The target is a DUF721 domain-containing protein from Thermodesulfobacterium.

Target sequence: MFSFKEILKELNLPPEVKKSIIALELAQKNWEKVIHPDFFKKTKPYSFNHGTLVIEVPNHYYLQILSSQALEILERLESFAPSDLKPLFKNLKFIINPSLEKET

Starting nanobody, numbered sequentially along the chain: QVQLQESGGGLVQAGGSLRLSCAVSGITVSDSYMYWYRQAPGKQRELVAIILKSGMNWYADSAKGRFTISRDNTKNTVYLQMDNLKPEDTAVYYCNAQRGGVQYWGQGTQVTVSS

Here is the predicted structure of the unmutated complex.
Amino acid sequence: MFSFKEILKELNLPPEVKKSIIALELAQKNWEKVIHPDFFKKTKPYSFNHGTLVIEVPNHYYLQILSSQALEILERLESFAPSDLKPLFKNLKFIINPSLEKET
Amino acid sequence: QVQLQESGGGLVQAGGSLRLSCAVSGITVSDSYMYWYRQAPGKQRELVAIILKSGMNWYADSAKGRFTISRDNTKNTVYLQMDNLKPEDTAVYYCNAQRGGVQYWGQGTQVTVSS
Repeated sequence: MFSFKEILKELNLPPEVKKSIIALELAQKNWEKVIHPDFFKKTKPYSFNHGTLVIEVPNHYYLQILSSQALEILERLESFAPSDLKPLFKNLKFIINPSLEKET
Repeated sequence: QVQLQESGGGLVQAGGSLRLSCAVSGITVSDSYMYWYRQAPGKQRELVAIILKSGMNWYADSAKGRFTISRDNTKNTVYLQMDNLKPEDTAVYYCNAQRGGVQYWGQGTQVTVSS
């Protein structure tokens, strides 16, 4: 398991690209700890740009529920961020992907 | 000793699809950060997609929703599936691997999207 030190130090990429890679890896690796157990299996982090994590949800019900939990989700995400990069997760955005309703 | 060889480029109409392949020898793709870059004439080379060692994918904004990076560890090959192609996707596409702080490049494959 390679550390974020490797990404930050060894990859010759623009800083925002490095942040996006780190943010997505942190979110994916810790998804079960970030999203309430009833909902994490059908949701996933989709993209990260300039502090905003975009999350895929299967339908409007999930969108409403997770939106109501947005501050808690951001706090949990930020707890995993390296101190050098804080604040890393500033905002959430939700998009609907109906294919997530069937776990394929 | 490390070689990356791209294939699958060509001429395609807008809205069409292509699948690029990067056959790798000398290093293991699952132990490496694998990248696709592209460079259009007169423009800077830009990063398109990454597949991390963990298998997680990253995409530039220009590629999200249309391109899919993947790998086949048994063939030691990385792919870029490109759907709904646009003329602005016209470029030479390069495969790149990074392992242990060292970068390796392929020779590139031309993708041309006609309107």

All structures and binding changes here are computed predictions, not measurements.

## Step 1

Q: Is the Y33N/M56R/G101T variant predicted to bind more strongly than the starting design, or more weakly?

A: More weakly. The binder's Tyr33 (CDR1) originally rests on target Leu11, and Met56 (CDR2) on target Leu24 and Glu25, while Gly101 (CDR3) has no steady partner. The variant finds no reliable pose, perhaps because two packing residues turn polar. The starting design remains the working design.

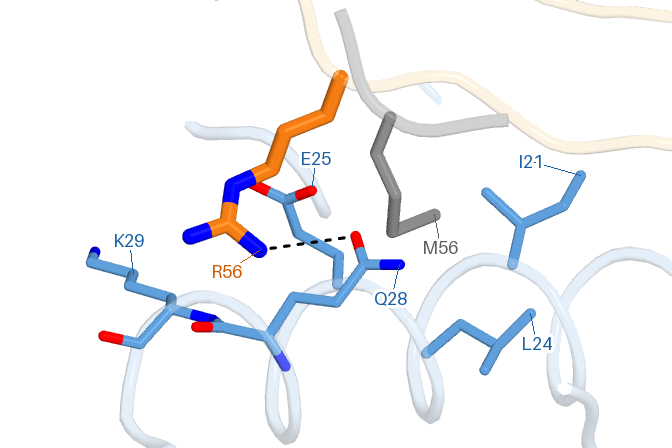
M56R near target Leu24, Glu25 and Gln28, with old side chains gray, new ones orange and target residues blue. In every panel, a dashed line is a polar contact in that particular model; the text goes by what most predictions agree on, which may be fewer bonds.

## Step 2

Q: Any predicted binding penalty from Y35F/M56F?

A: None; it's a large bonus. In CDR1, Phe35 keeps tyrosine's contact with target Leu13 and adds Leu11. Phe56 retains methionine's partners, target Leu24 and Glu25, and reaches Gln28. Nonpolar rings plausibly cover these surfaces better, though the credit is shared. This becomes the working design.

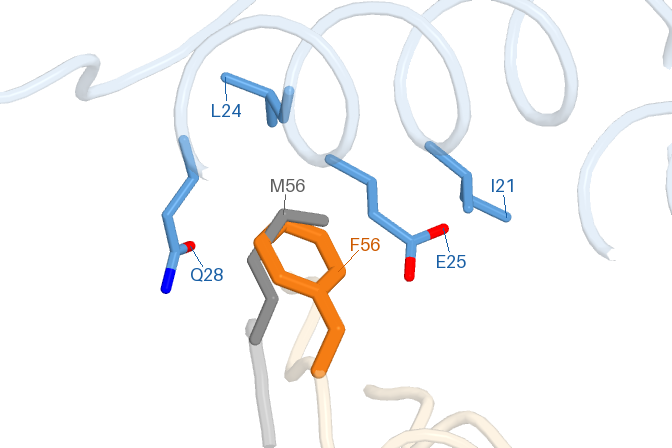
M56F beside target Ile21, Leu24, Glu25 and Gln28.

## Step 3

Q: With Y33N/W58Y, would predicted binding suffer?

A: No, it holds roughly steady. Tyr33 now touches target Glu6, Ile7 and Leu11, hydrogen-bonding to Glu6; asparagine keeps only Leu11. In CDR2, Tyr58 preserves tryptophan's packing on target Val17, Ser20 and Ile21, loses its hydrogen bond to Ser20, and adds Leu24. Gains and losses may cancel, and the working design stands.

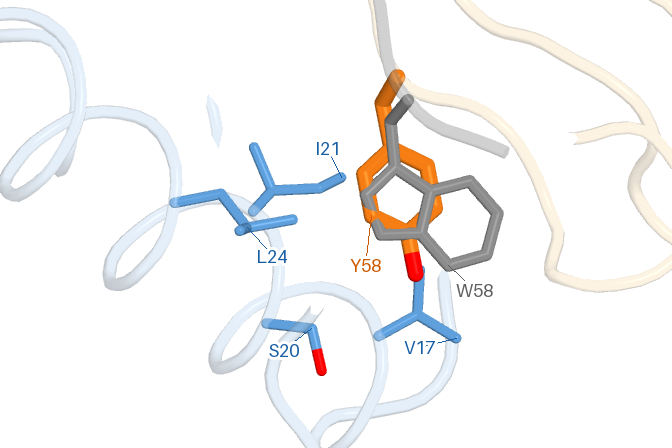
W58Y beside target Val17, Ser20, Ile21 and Leu24.

## Step 4

Q: Is Y33K/F56P a stronger or weaker binder than the working design, as modelled?

A: Far weaker, with no convincing pose, so it is dropped. Lysine gives up the ring lying on target Ile7 and Leu11. Proline probably cannot span target Leu24 to Gln28 as Phe56 does, and may strain the loop.

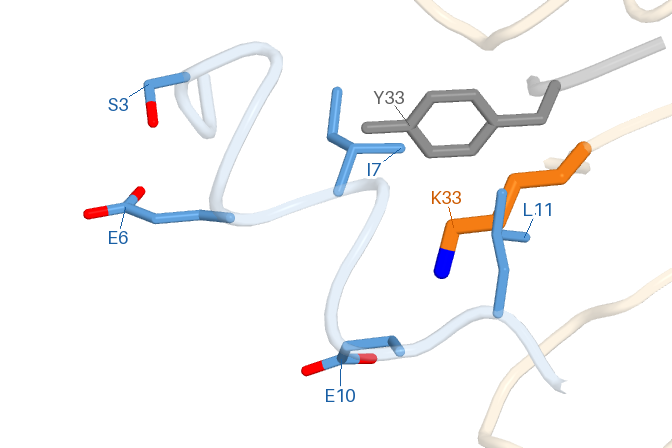
Y33K near target Glu6, Ile7 and Leu11.

## Step 5

Q: Any computed penalty from S54R/W58Q?

A: Yes, a heavy one, and neither is kept. The binder's Ser54 (CDR2) hydrogen-bonds to target Glu25, and Trp58 covers target Val17, Ser20 and Ile21. No dependable pose emerges afterwards; glutamine is likely a poor stand-in for that broad ring.

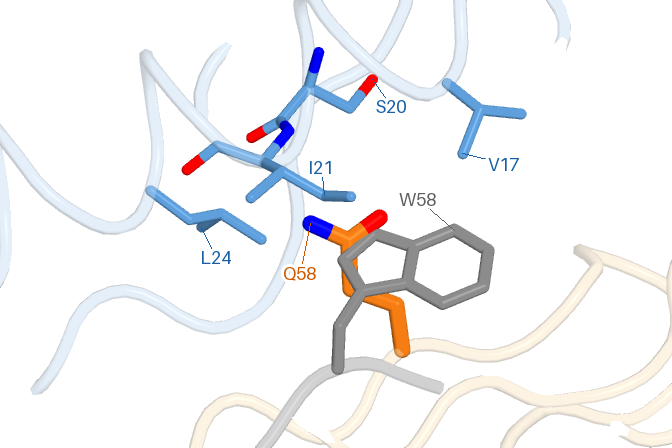
W58Q near target Val17, Ser20 and Ile21.

## Step 6

Q: If Y33F/K53H/W58K were made, would modelled binding suffer?

A: Yes, severely, so we discard it. Target Glu6 accepts a hydrogen bond from the binder's Tyr33 and forms a salt bridge with Lys53 (CDR2). Phenylalanine lacks the hydroxyl, histidine is mostly neutral, and Lys58 brings charge to a largely nonpolar patch. Without a trustworthy pose, any could be responsible.

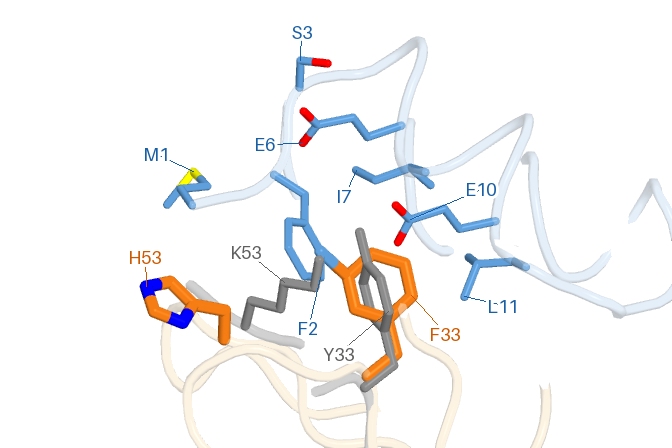
Y33F and K53H near target Phe2, Glu6, Ile7 and Leu11.

## Step 7

Q: Which better describes Y33L/S54N in the prediction: stronger than the working design, or weaker?

A: Weaker, and it is set aside. Leu33 touches target Ile7 alone, losing Glu6 and Leu11. Asn54 trades serine's hydrogen bond to target Glu25 for contact with Phe2. The binder's Gln98 (CDR3) also loses a hydrogen bond to target Asn12's backbone. These losses seem to go uncompensated.

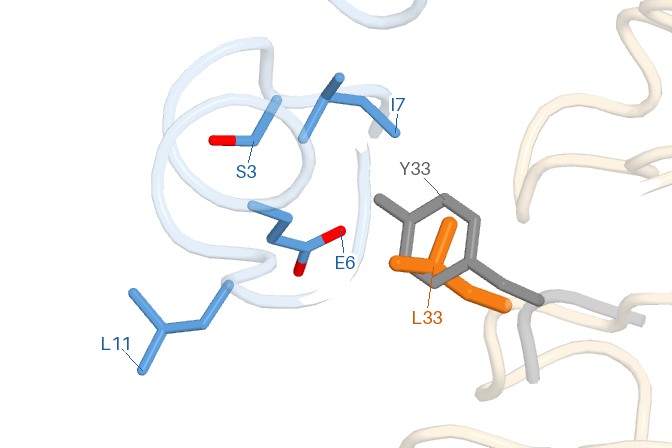
Y33L beside target Glu6, Ile7 and Leu11.

## Step 8

Q: Does Y33F/F56I carry a predicted penalty?

A: Yes, a large one; the working design stays. Phe33 leaves target Glu6 and Ile7 for Phe4 and Leu8, keeping Leu11, while Ile56 loses Glu25. The binder's Lys53 salt bridge disappears, and Trp58 loses its hydrogen bond to target Ser20 and its packing on Ile21. Disturbing Trp58 may be especially costly.

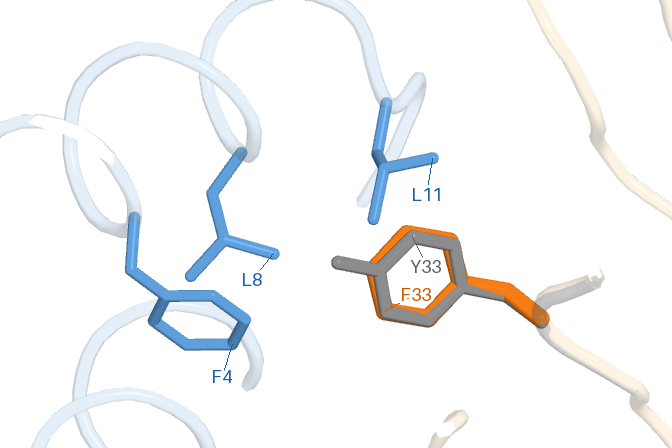
Y33F beside target Phe4, Leu8 and Leu11, with the old binder superposed.

## Step 9

Q: Would K53A/S54E/W58R hurt computed binding?

A: Yes, badly, and it is abandoned with no credible pose. Alanine cannot pair with target Glu6, Glu54 might repel serine's former partner Glu25, and arginine replaces the aromatic cover over target Val17 and Ile21.

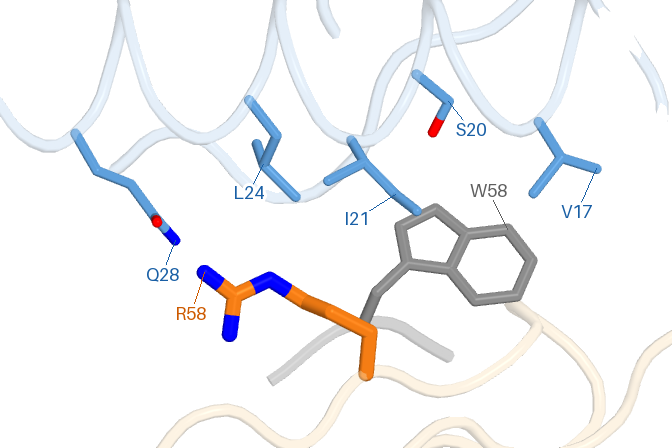
W58R near target Val17, Ser20, Ile21 and Leu24.

## Step 10

Q: Is Y33E/L52N/S54T expected to bind more strongly than the working design, or more weakly?

A: More strongly, and it becomes the working design. The pose shifts: Glu33 lies against target Phe4 and Ile7, Asn52 (CDR2) exchanges leucine's contact with Ile21 for Phe4, and Thr54 has no steady partner. The binder's Ile50 and Phe56 also reach Phe4, and framework Leu47 takes over target Leu13 from Phe35. Enclosing Phe4 may outweigh losing the bonds to target Glu6 and Glu25.

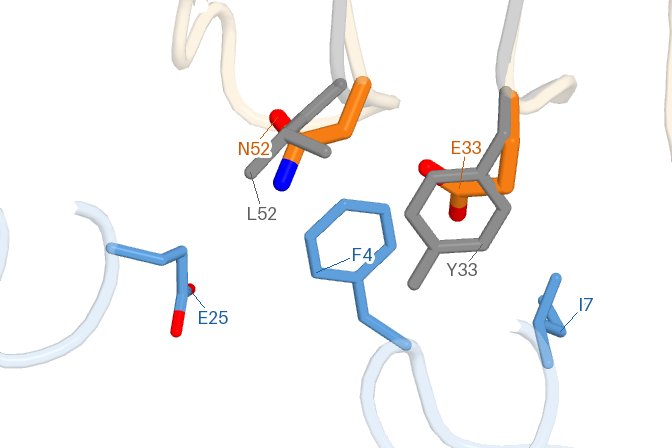
Y33E and L52N near target Phe4, Ile7 and Glu25, with the old binder superposed.

## Step 11

Q: Any modelled penalty from E33R/I50F/F56L?

A: Yes, a steep one, so none is retained. All three original side chains touch target Phe4, and Ile50 (CDR2) also meets Ile21. Reversing a charge, enlarging one neighbour and shrinking another may spoil that fit, though no reliable pose shows how.

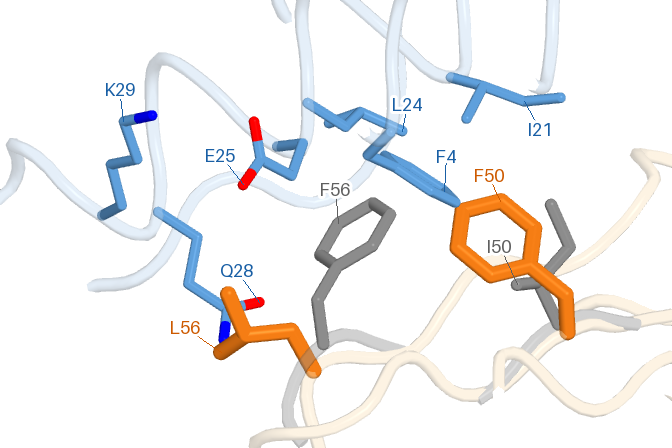
F56L and I50F near target Phe4, Ile21 and Leu24, overlaid on the earlier pose.

## Step 12

Q: If N57Q/Q98I were made, would predicted binding suffer?

A: No, it improves, and both join the working design. Gln98 touches target Ile7; isoleucine adds Leu11, a natural match for a nonpolar side chain. Position 57 (CDR2) only grazes the target, at Gln28 before and Leu24 after. Framework Asp61 gains a hydrogen bond to target Asn49, while Lys64 leaves target Ser47. Ile98 is a plausible contributor, but is not tested alone.

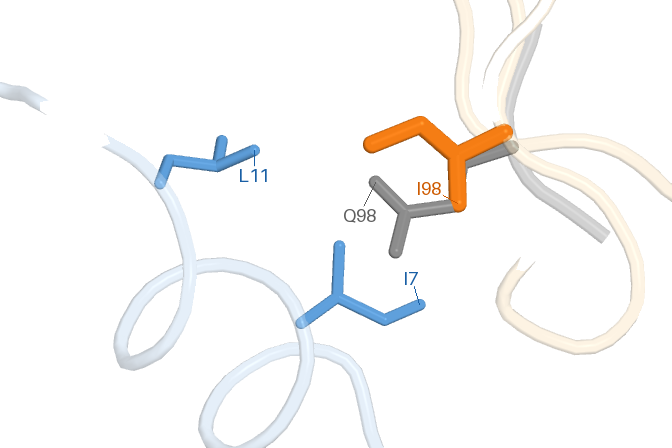
Q98I beside target Ile7 and Leu11.

## Step 13

Q: Stronger or weaker than the working design: what is predicted for E33Y/W58Y/I98Q?

A: Much weaker, so it goes no further. Tyr33 loses target Phe4, as do the binder's Ile50 and Phe56, and Gln98 loses target Ile7. Tyr58 again gives up the Ser20 hydrogen bond while adding Leu24. Since step 3 tolerates Tyr58, uncovering Phe4 is a likelier cause.

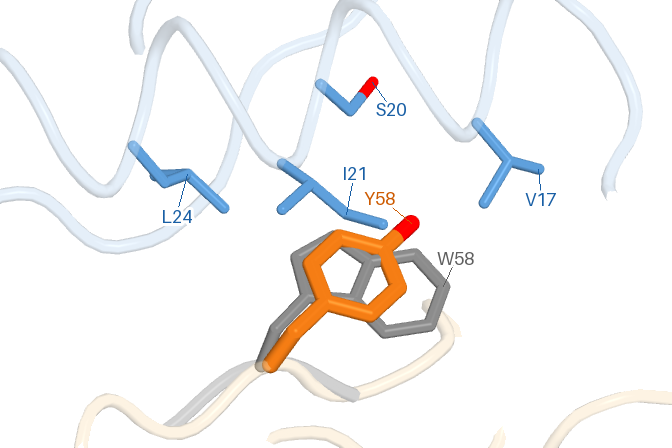
W58Y alongside target Val17, Ser20, Ile21 and Leu24.

## Step 14

Q: Any expected binding cost from I50N/F56L/G101E?

A: Yes, a large one, and the variant is rejected without a settled pose. Asparagine makes the contact with target Phe4 and Ile21 polar, leucine removes another ring from beside Phe4, and glutamate adds charge where glycine brushes target Phe2. Each could contribute.

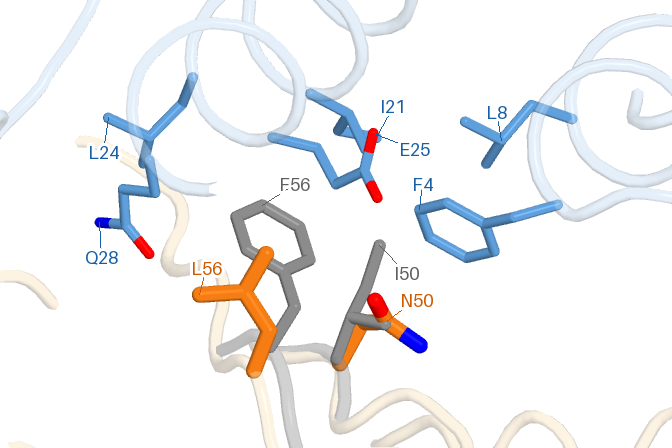
F56L and I50N near target Phe4, Ile21 and Leu24, overlaid on the earlier pose.

## Step 15

Q: Would modelled binding suffer with I50V/Q57F?

A: Yes, greatly; the working design is unchanged. The pose moves, and neither new side chain holds a steady contact. Valine, one carbon shorter, may fail to reach target Phe4 and Ile21, or bulky Phe57 may disturb the loop where glutamine skims target Leu24.

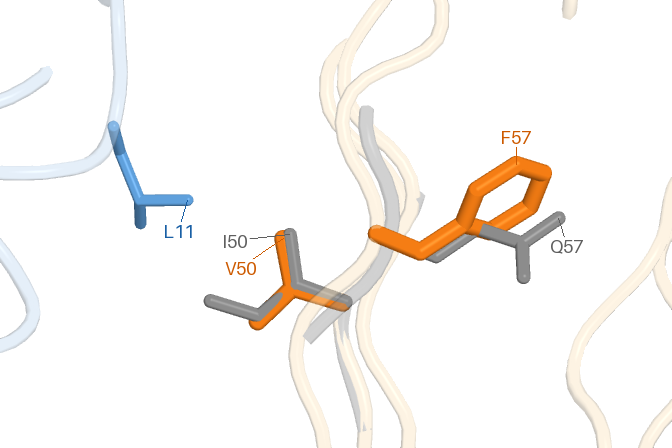
I50V and Q57F with target Leu11, the old binder superposed.

## Step 16

Q: Is I98V/G101I predicted to be stronger than the working design, or weaker?

A: Neither; it is about equivalent, and is not adopted. Val98 keeps target Ile7 but loses Leu11. Ile101 rests on target Phe2, which glycine only brushes, and framework Tyr37 meets target Leu13. The exchange appears to balance.

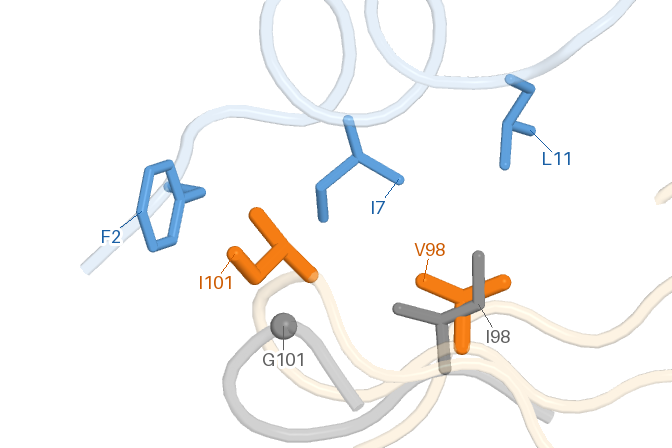
I98V and G101I near target Phe2, Ile7 and Leu11.

## What this target wants

The best design comes from step 12 and carries Y33E/Y35F/L52N/S54T/M56F/N57Q/Q98I. It has a confidently modelled interface and far better predicted binding than the start.

Final sequence: QVQLQESGGGLVQAGGSLRLSCAVSGITVSDSEMFWYRQAPGKQRELVAIINKTGFQWYADSAKGRFTISRDNTKNTVYLQMDNLKPEDTAVYYCNAIRGGVQYWGQGTQVTVSS

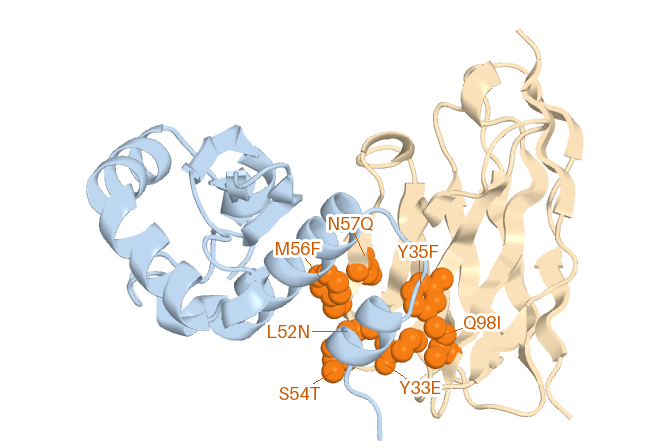
The final complex, target pale blue and binder pale orange, with substituted side chains as orange spheres.

The predictions favor covering the target's nonpolar side chains. The binder's Glu33, Ile50, Asn52 and Phe56 surround target Phe4, so polar residues can serve there alongside a hydrophobic pair. Isoleucine suits position 50, reaching target Ile21 too, and phenylalanine suits 56, extending over Leu24, Glu25 and Gln28. Position 58 favors an aromatic ring on target Val17, Ser20 and Ile21, with tryptophan also hydrogen-bonding to Ser20.

Nonpolar Phe35, Leu47 and Ile98 together cover target Ile7, Leu11 and Leu13. Framework Asp61 and Lys64 add hydrogen bonds to target Asn49 and the Tyr46 backbone, whereas the salt bridge to Glu6 appears dispensable.

The predictions discourage replacing Ile50 or Phe56, putting a non-aromatic residue at 58, or placing positive charge at 33. Because substitutions always arrive in groups, these preferences remain inferences.